# Shaping a minibinder against a Halomicrobium DUF7344 protein

The target was a DUF7344 domain-containing protein from Halomicrobium. Its site was a mostly helical surface, with hydrophobic side chains bordered by polar ones.

Target sequence: MSEKHPGSGDESERERIDRLYDVLSHERRRFVLRSLLDHRTLALADLAELVAERNHDVDFPDVPEEAVLRIYATLHHNHLPKLAEAGLVTYDEEGELVSLSAADQRAHVETLLSVVGPE

Starting minibinder, 84 residues: MSEETRREIERLREEAEFLEIDLGVAEVAYRFANDAVAELQARGASEEEIDKAEMIARRILVAMFNIQQRINAIQERIRELESQ

A model of the two together, with the target as the first chain:
């Protein structure tokens, strides 16, 4: 109620839609969301390993350590902040935990994944 | 109208607002999927590639229909609650 934030909440519905599409158009971000639908909460390190395994089409621990570290960095500095800003995940940067815990948040993500990259 | 009913209507309105956003994202995705089909056709891509791209566009269209049906059901439920 009442929390009108003119300077913070004036994004048009069209701009929000376009931004959501752009965030979801990145395959790595979609994989992150699918992983969280399966796991609800993941440590950033575990998520980076999952992404690396997919990219290299091999199981951990056969994934190169330097590849995992690069993915970790891009998740931490780029993808997770963007997903969190879009309201698609909760990212605890200090605890390095990413989650998709609320049921209506999960339903929203499931719907969006069905329309942006149905695979 | 009871307070419980009013709160339920508000929750339903919020859900419908989220679904309207989802539908908007789907419309953007559908436009790009159709553009992808057209691009594949223009460059003479294989029939298999074009069929796969067309299937993706069709799945998005089906999803859009389902989202709209969900919105319609919510609006109908709100009307029912308002008549109490």
């Amino acid at each position: 109620m009442s929390e009108k934030h003119p300077g913070s909440g004036d994004e048009s519905e069209r701009e929000r839609i376009d931004r959501l599409y752009d965030v979801l158009s990145h395959e790595r971000r979609r994989f992150v969301l699918r992983s969280l639908l399966d796991h609800r909460t993941l440590a950033l390190a575990d998520l980076a390993e999952l992404v690396a395994e997919r990219n290299h089409d091999v199981d951990f621990p056969d994934v190169p350590e330097e590849a995992v570290l690069r993915i970790y960095a891009t998740l931490h500095h780029n993808h997770l902040p963007k997903l969190a800003e879009a309201g698609l995940v909760t990212y605890d940067e200090e605890g390095e935990l990413v989650s998709l815990s609320a049921a209506d948040q999960r339903a929203h993500v499931e719907t969006l994944l069905s329309v942006v990259g149905p695979e | 109208m009871s307070e419980e009913t009013r709160r339920e209507i508000e929750r339903l309105r919020e859900e419908a607002e989220f679904l309207e956003i989802d539908l908007g994202v789907a419309e953007v995705a559908y436009r790009f999927a159709n553009d992808a089909v057209a691009e594949l056709q223009a460059r003479g891509a294989s029939e298999e590639e074009i069929d796969k791209a067309e299937m993706i566009a069709r799945r998005i269209l089906v999803a859009m229909f389902n989202i709209q049906q969900r919105i319609n059901a919510i609006q109908e439920r709100i009307r029912e609650l308002e008549s109490q």

All structures and outcomes here are a structural model's predictions, plausible but untested by experiment.

The binder's first helix made most of the starting contacts, lying across target I17, L20, Y21 and L112, while its second helix reached target T111, V115 and P118. Each trial edited the best design so far, called the reference, and was compared with it.

## The hydrophobic center and its borders

Trial 1 made F18Y/V25L/A63G. Binder V25 nestled among target I17, L20, Y21 and L112, while F18 grazed target H108 and A63 grazed target S114 and V115. Per the model, the edits probably impaired recognition severely. No reliable bound arrangement emerged, perhaps because leucine crowded the center or glycine loosened the second helix.

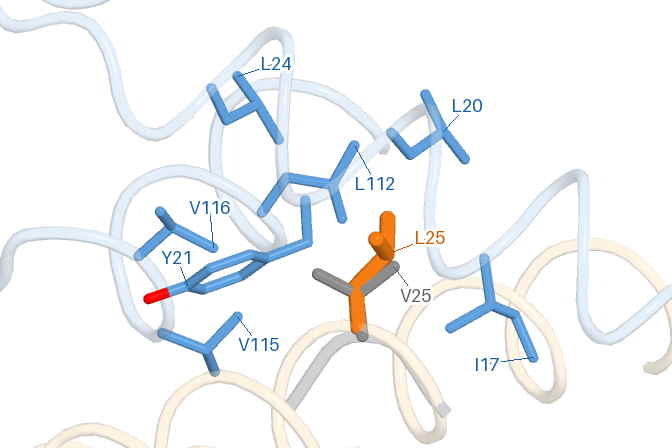
V25L on the reference pose, with the old side chain gray, the new one orange, and target residues including I17, L20, Y21 and L112 blue. Dashes in these pictures mark polar contacts in a single prediction; the text follows the consensus of the predictions, so the two can differ.

In trial 2, I21V/V28S/I67F changed residues lying against target E13, R16 and I17 (from I21), Y21 (from V28) and T111 (from I67). Predicted binding worsened greatly, and the binder's placement became uncertain. Shrinking two side chains may have removed useful hydrophobic contact, though the added phenylalanine could also have interfered.

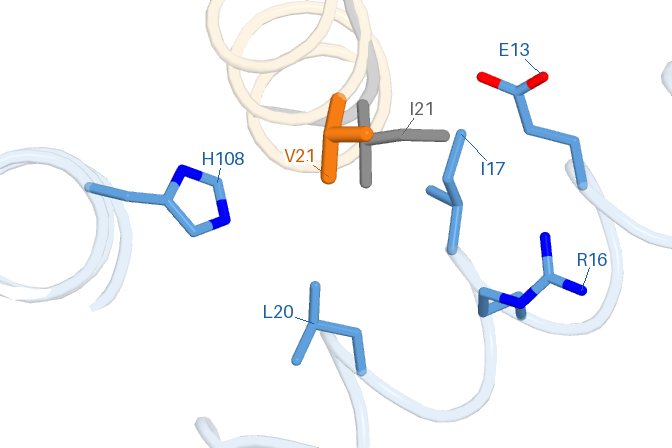
I21V beside target E13, R16 and I17.

Trial 3 combined A29V/R59K/I67F. Binder A29 sat against target Y21 and I67 against target T111; R59 had no lasting partner. According to the structural model, binding decreased sharply, with no dependable pose. Either enlarged side chain might have held the helices away from the target.

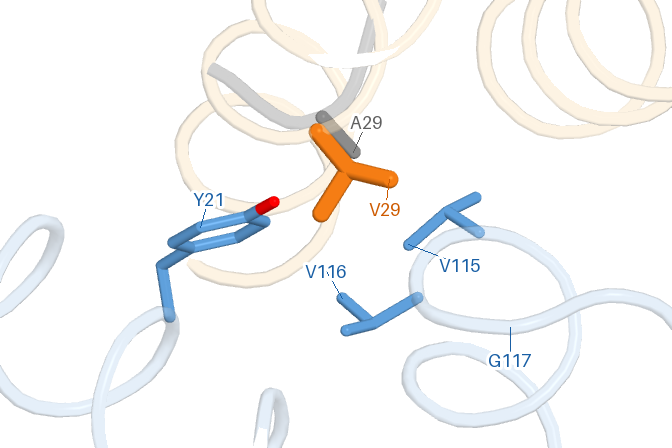
A29V on the reference pose, near target Y21, V115 and V116.

Trial 4 introduced F18W/A26Y, where F18 had brushed target H108 and A26 had rested on target V115. The pair made predicted binding far weaker and left the complex poorly defined. A tyrosine ring plausibly needed more room than alanine's methyl had occupied.

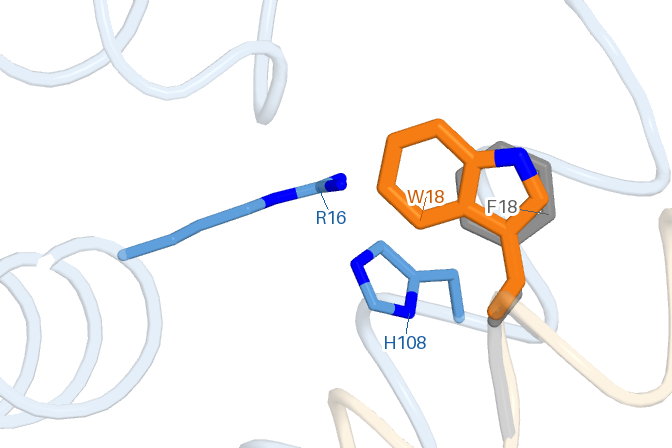
F18W on the reference pose, near target R16 and H108.

Trial 5 tried I21H/D22T/R59V. Binder I21 covered target E13, R16 and I17, D22 hydrogen-bonded to target H108 and touched T111 and L112, and R59 was unengaged. The model indicated that recognition probably suffered badly. No clear pose remained; losing the carboxylate that accepted histidine's hydrogen bond was one possible cause.

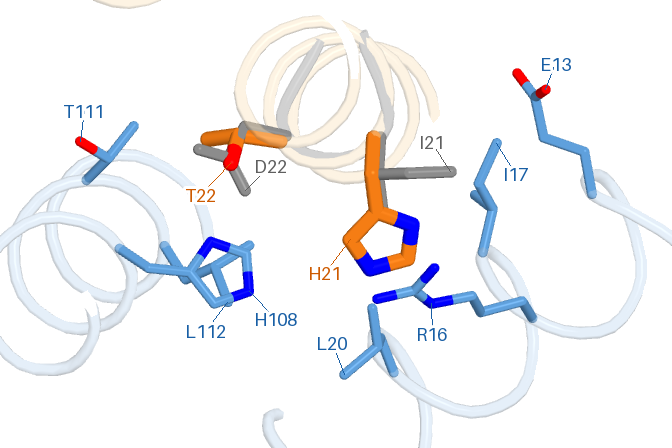
I21H/D22T on the reference pose, near target I17, H108, T111 and L112.

In trial 6, A26G/E47Q altered the alanine on target V115 and a glutamate with no steady contact. Computed binding worsened greatly, without a trustworthy pose. Glycine removes a methyl and destabilizes helices, so this position may have disfavored shrinking as well as growth.

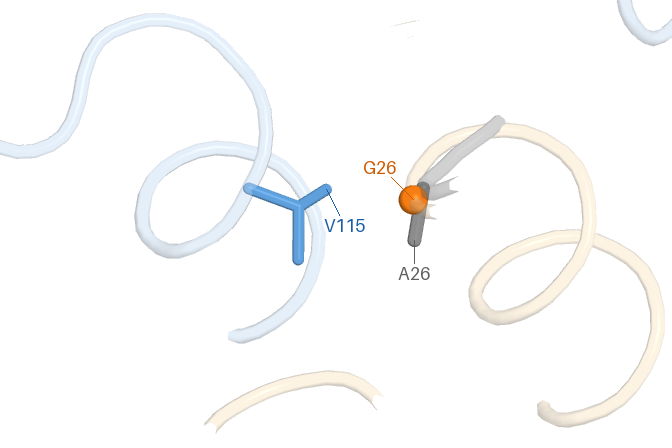
A26G on the reference pose, beside target V115.

Trial 7 made I21L/G24S, replacing the isoleucine against target E13, R16 and I17 and a glycine that skimmed target I17. According to the model, binding decreased. The leucine turned to target L20 and H108, the serine met target I17, and binder R59 reached target P118. These gains apparently did not replace isoleucine's original fit.

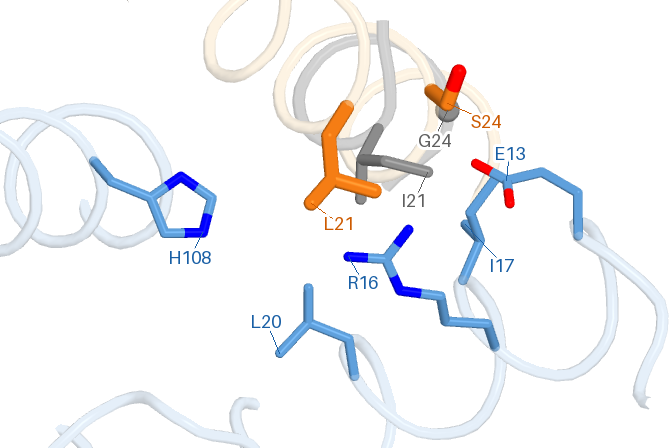
I21L/G24S among target E13, R16, I17, L20 and H108.

Trial 8, A29I/I67Y, revisited the residues touching target Y21 and T111, respectively. It made modelled binding much weaker, and the binder could not be placed reliably. As in trial 3, crowding seemed likely, but the two positions' effects could not be separated.

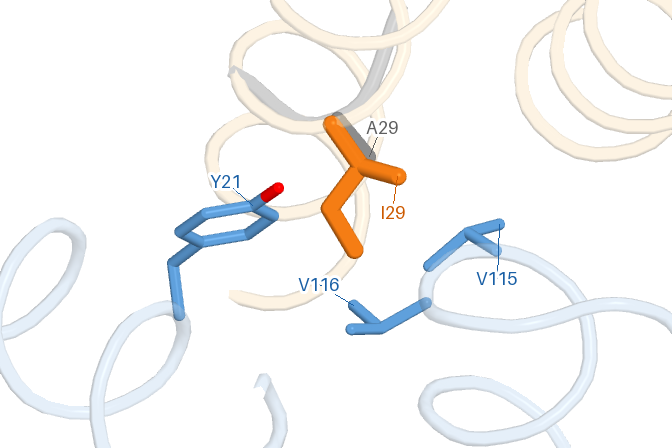
A29I on the reference pose, near target Y21, V115 and V116.

Trial 9 paired V28L/R59K, changing the valine on target Y21 and the unengaged arginine. Per the model, recognition was probably much impaired. With no settled pose, the cause stayed open: leucine might have fitted the target's ring poorly, or arginine mattered beyond its contacts.

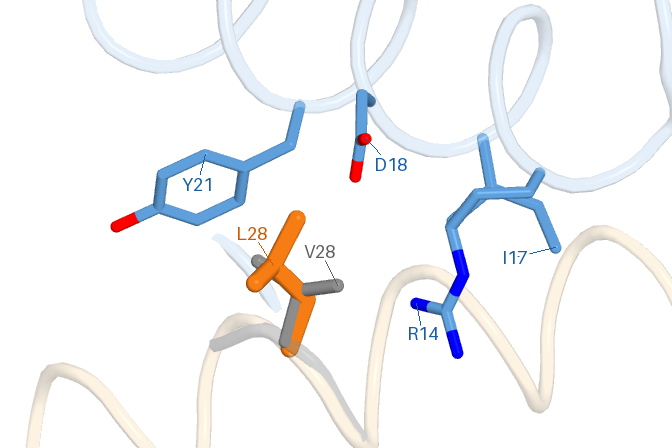
V28L on the reference pose, near target I17, D18 and Y21.

Trial 10 used V28L/R59K/I67P, altering the same two residues and the isoleucine on target T111. Predicted binding was again far worse than the reference's, with no credible pose. Proline disrupts helical hydrogen bonding, but the other two edits had already produced a large loss without it.

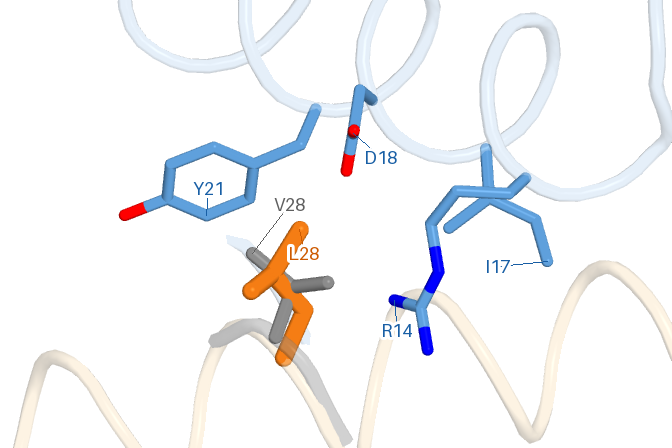
V28L overlaid on the reference pose, with target R14, I17, D18 and Y21.

## The flanks and their neighbors in the center

Trial 11 made E15Q/L19S in the first helix, where neither residue touched the target steadily. According to the structural model, the pair increased binding, and it was carried forward in a new reference. Neither new side chain found a partner, but binder F18 now leaned on target Q105. The benefit may have been indirect; the contacts did not show which edit supplied it.

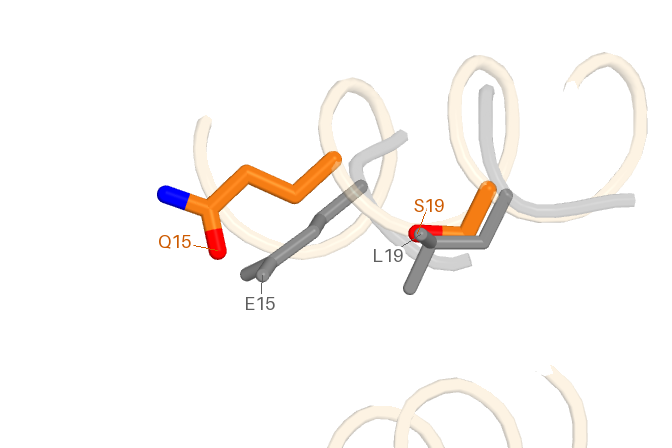
E15Q/L19S, with no target residue close enough to draw.

Trial 12 tried R59Y/I60F in the second helix. In this reference, R59 only grazed target S114 and E119, and I60 grazed target V115. The edits made computed binding far weaker and the pose uncertain. Two adjacent rings may have disturbed this edge or the binder's own packing.

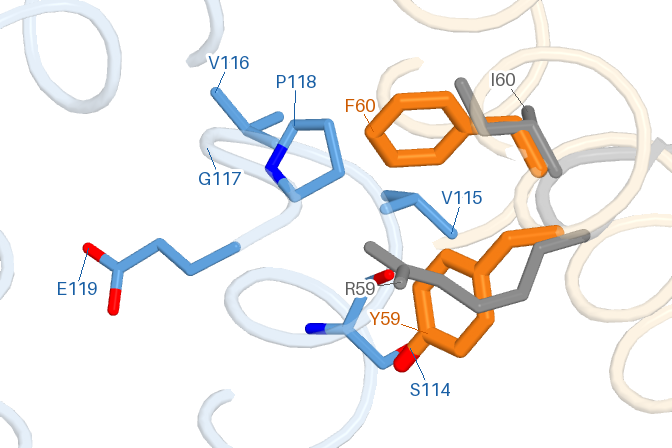
R59Y/I60F on the reference pose, along target S114 through E119.

Trial 13 combined F18L/A26F/I56F. Binder F18 lay on target Q105 and H108, A26 lay on target V115, and I56 now lacked a steady contact. The model suggested severely impaired recognition and gave no reliable arrangement. A ring replacing A26 was again a suspect, although losing the ring of F18 could also have contributed.

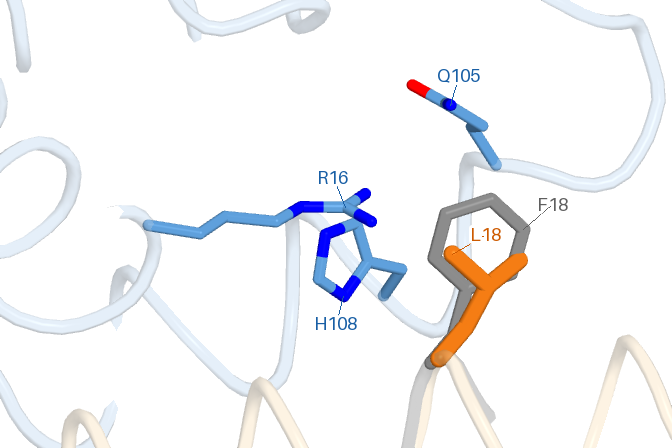
F18L on the reference pose, near target R16, Q105 and H108.

In trial 14, V25I/R59V replaced the valine among target I17, L20 and L112 and the arginine skimming target S114 and E119. Modelled binding worsened sharply, leaving placement unresolved. Alongside trial 1, this suggested little room for an extra carbon at binder position 25, though neither trial isolated it.

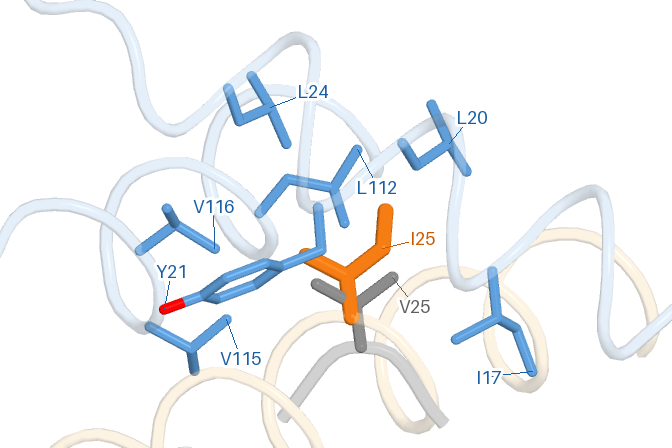
V25I on the reference pose, among target I17, L20, Y21 and L112.

Trial 15 made I56L/R59Y, changing an isoleucine without a steady partner and the same arginine near target S114 and E119. According to the model, binding decreased greatly, with no well-defined complex. Such light original contacts did not explain so large a loss.

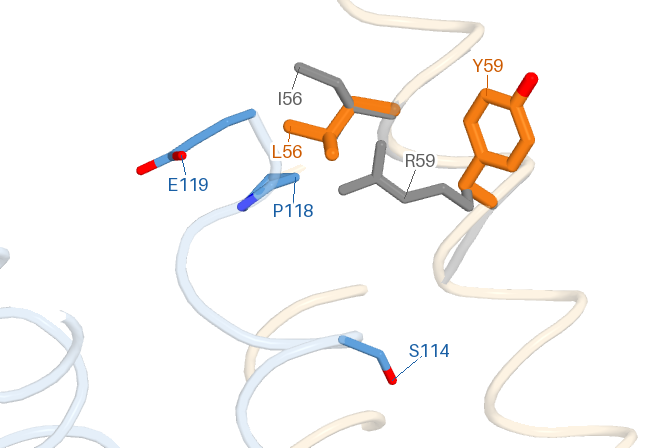
I56L/R59Y on the reference pose, near target S114, P118 and E119.

## Along the first helix

Trial 16 introduced R11Y/E14R/F32H. Binder R11 and E14 had no stable contacts, while F32 rested on target Y21. The edits made predicted binding stronger, and this design became the reference. The tyrosine settled against target D104, the new arginine formed a salt bridge with it, and the histidine kept the contact with target Y21. Binder Q15 also hydrogen-bonded to the backbone of target D104, I21 reached target H108, and V25 regained target Y21. Swapping a negative charge for a positive one near aspartate plausibly helped, but no edit was tested alone.

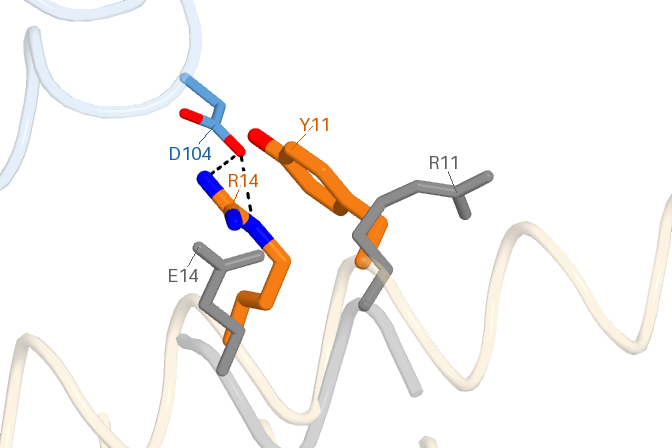
R11Y/E14R beside target D104.

Trial 17 tried R14Y/I21K/D22E. Binder R14 held that salt bridge, I21 touched target E13, I17 and H108, and D22 hydrogen-bonded to target H108 while touching T111. Per the model, recognition probably deteriorated greatly. The tyrosine merely brushed target Q105, and the lysine scarcely reached target E13 and I17. Binder Q15 lost its hydrogen bond, and F18 left target Q105. Glutamate kept aspartate's contacts and added target L112, and binder I60 settled on target V115, so the lost salt bridge and hydrophobic packing seemed the likelier causes.

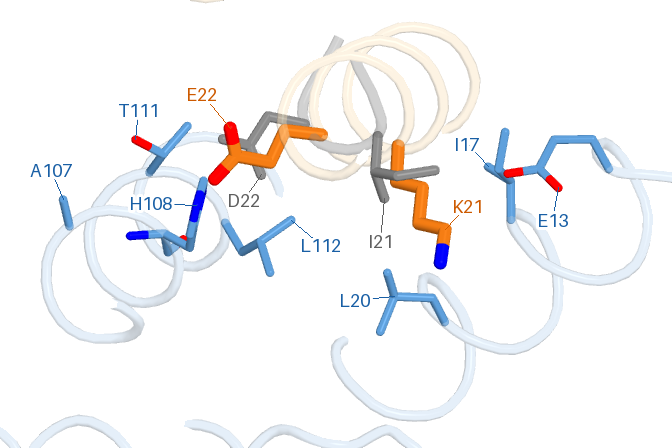
I21K/D22E among target E13, I17, H108, T111 and L112.

Trial 18 made F18Y/G24D, changing the ring on target Q105 and H108 and the glycine near target I17. Predicted binding held about level, and the reference was kept. Tyrosine preserved the ring's contacts and added packing and a hydrogen bond with target D104. Aspartate touched target I17 but approached the similarly charged E13. Binder I21 lost target E13, and V25 lost target I17 and Y21. Gains and losses may have cancelled.

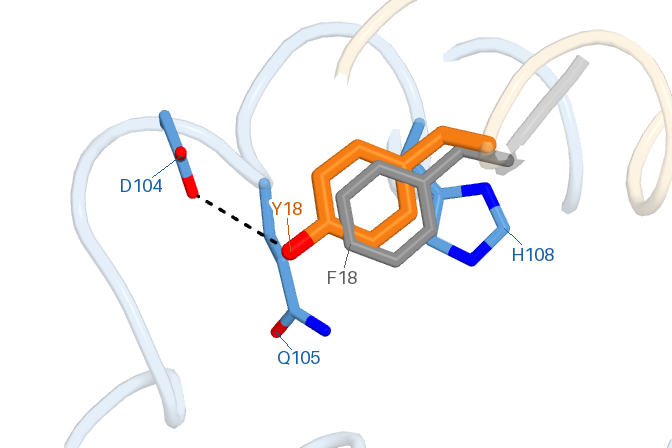
F18Y beside target D104, Q105 and H108.

## The whole interface

The best design came from trial 16. It carried R11Y/E14R/E15Q/L19S/F32H and was predicted to bind far better than the start, with a confidently modelled interface.

Final sequence: MSEETRREIEYLRRQAEFSEIDLGVAEVAYRHANDAVAELQARGASEEEIDKAEMIARRILVAMFNIQQRINAIQERIRELESQ

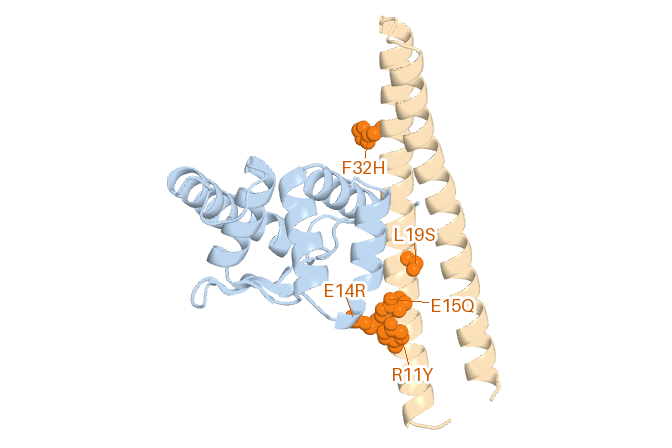
The final complex, with the target pale blue, the binder pale orange and side chains differing from the start as orange spheres.

The predictions favored a compact hydrophobic center: binder I21 on target I17, V25 among target I17, L20, Y21 and L112, A26 on target V115, and V28 and A29 on target Y21. That tyrosine accepted either phenylalanine or histidine from binder position 32. Beside the center, they favored an aromatic ring at binder position 18 against target Q105 and H108, a carboxylate at 22 for target H108, and isoleucine at 67 on target T111. At the rim, they favored engaging target D104 with a ring, a positive charge and a hydrogen-bonding amide, supplied by binder Y11, R14 and Q15.

The predictions argued against resizing the central side chains, putting lysine at binder position 21, or replacing binder R59 or I67. Since every trial combined edits, these preferences were firmer as a pattern than at any single position: preserve the close fit at the center and add complementary contacts at the acidic rim.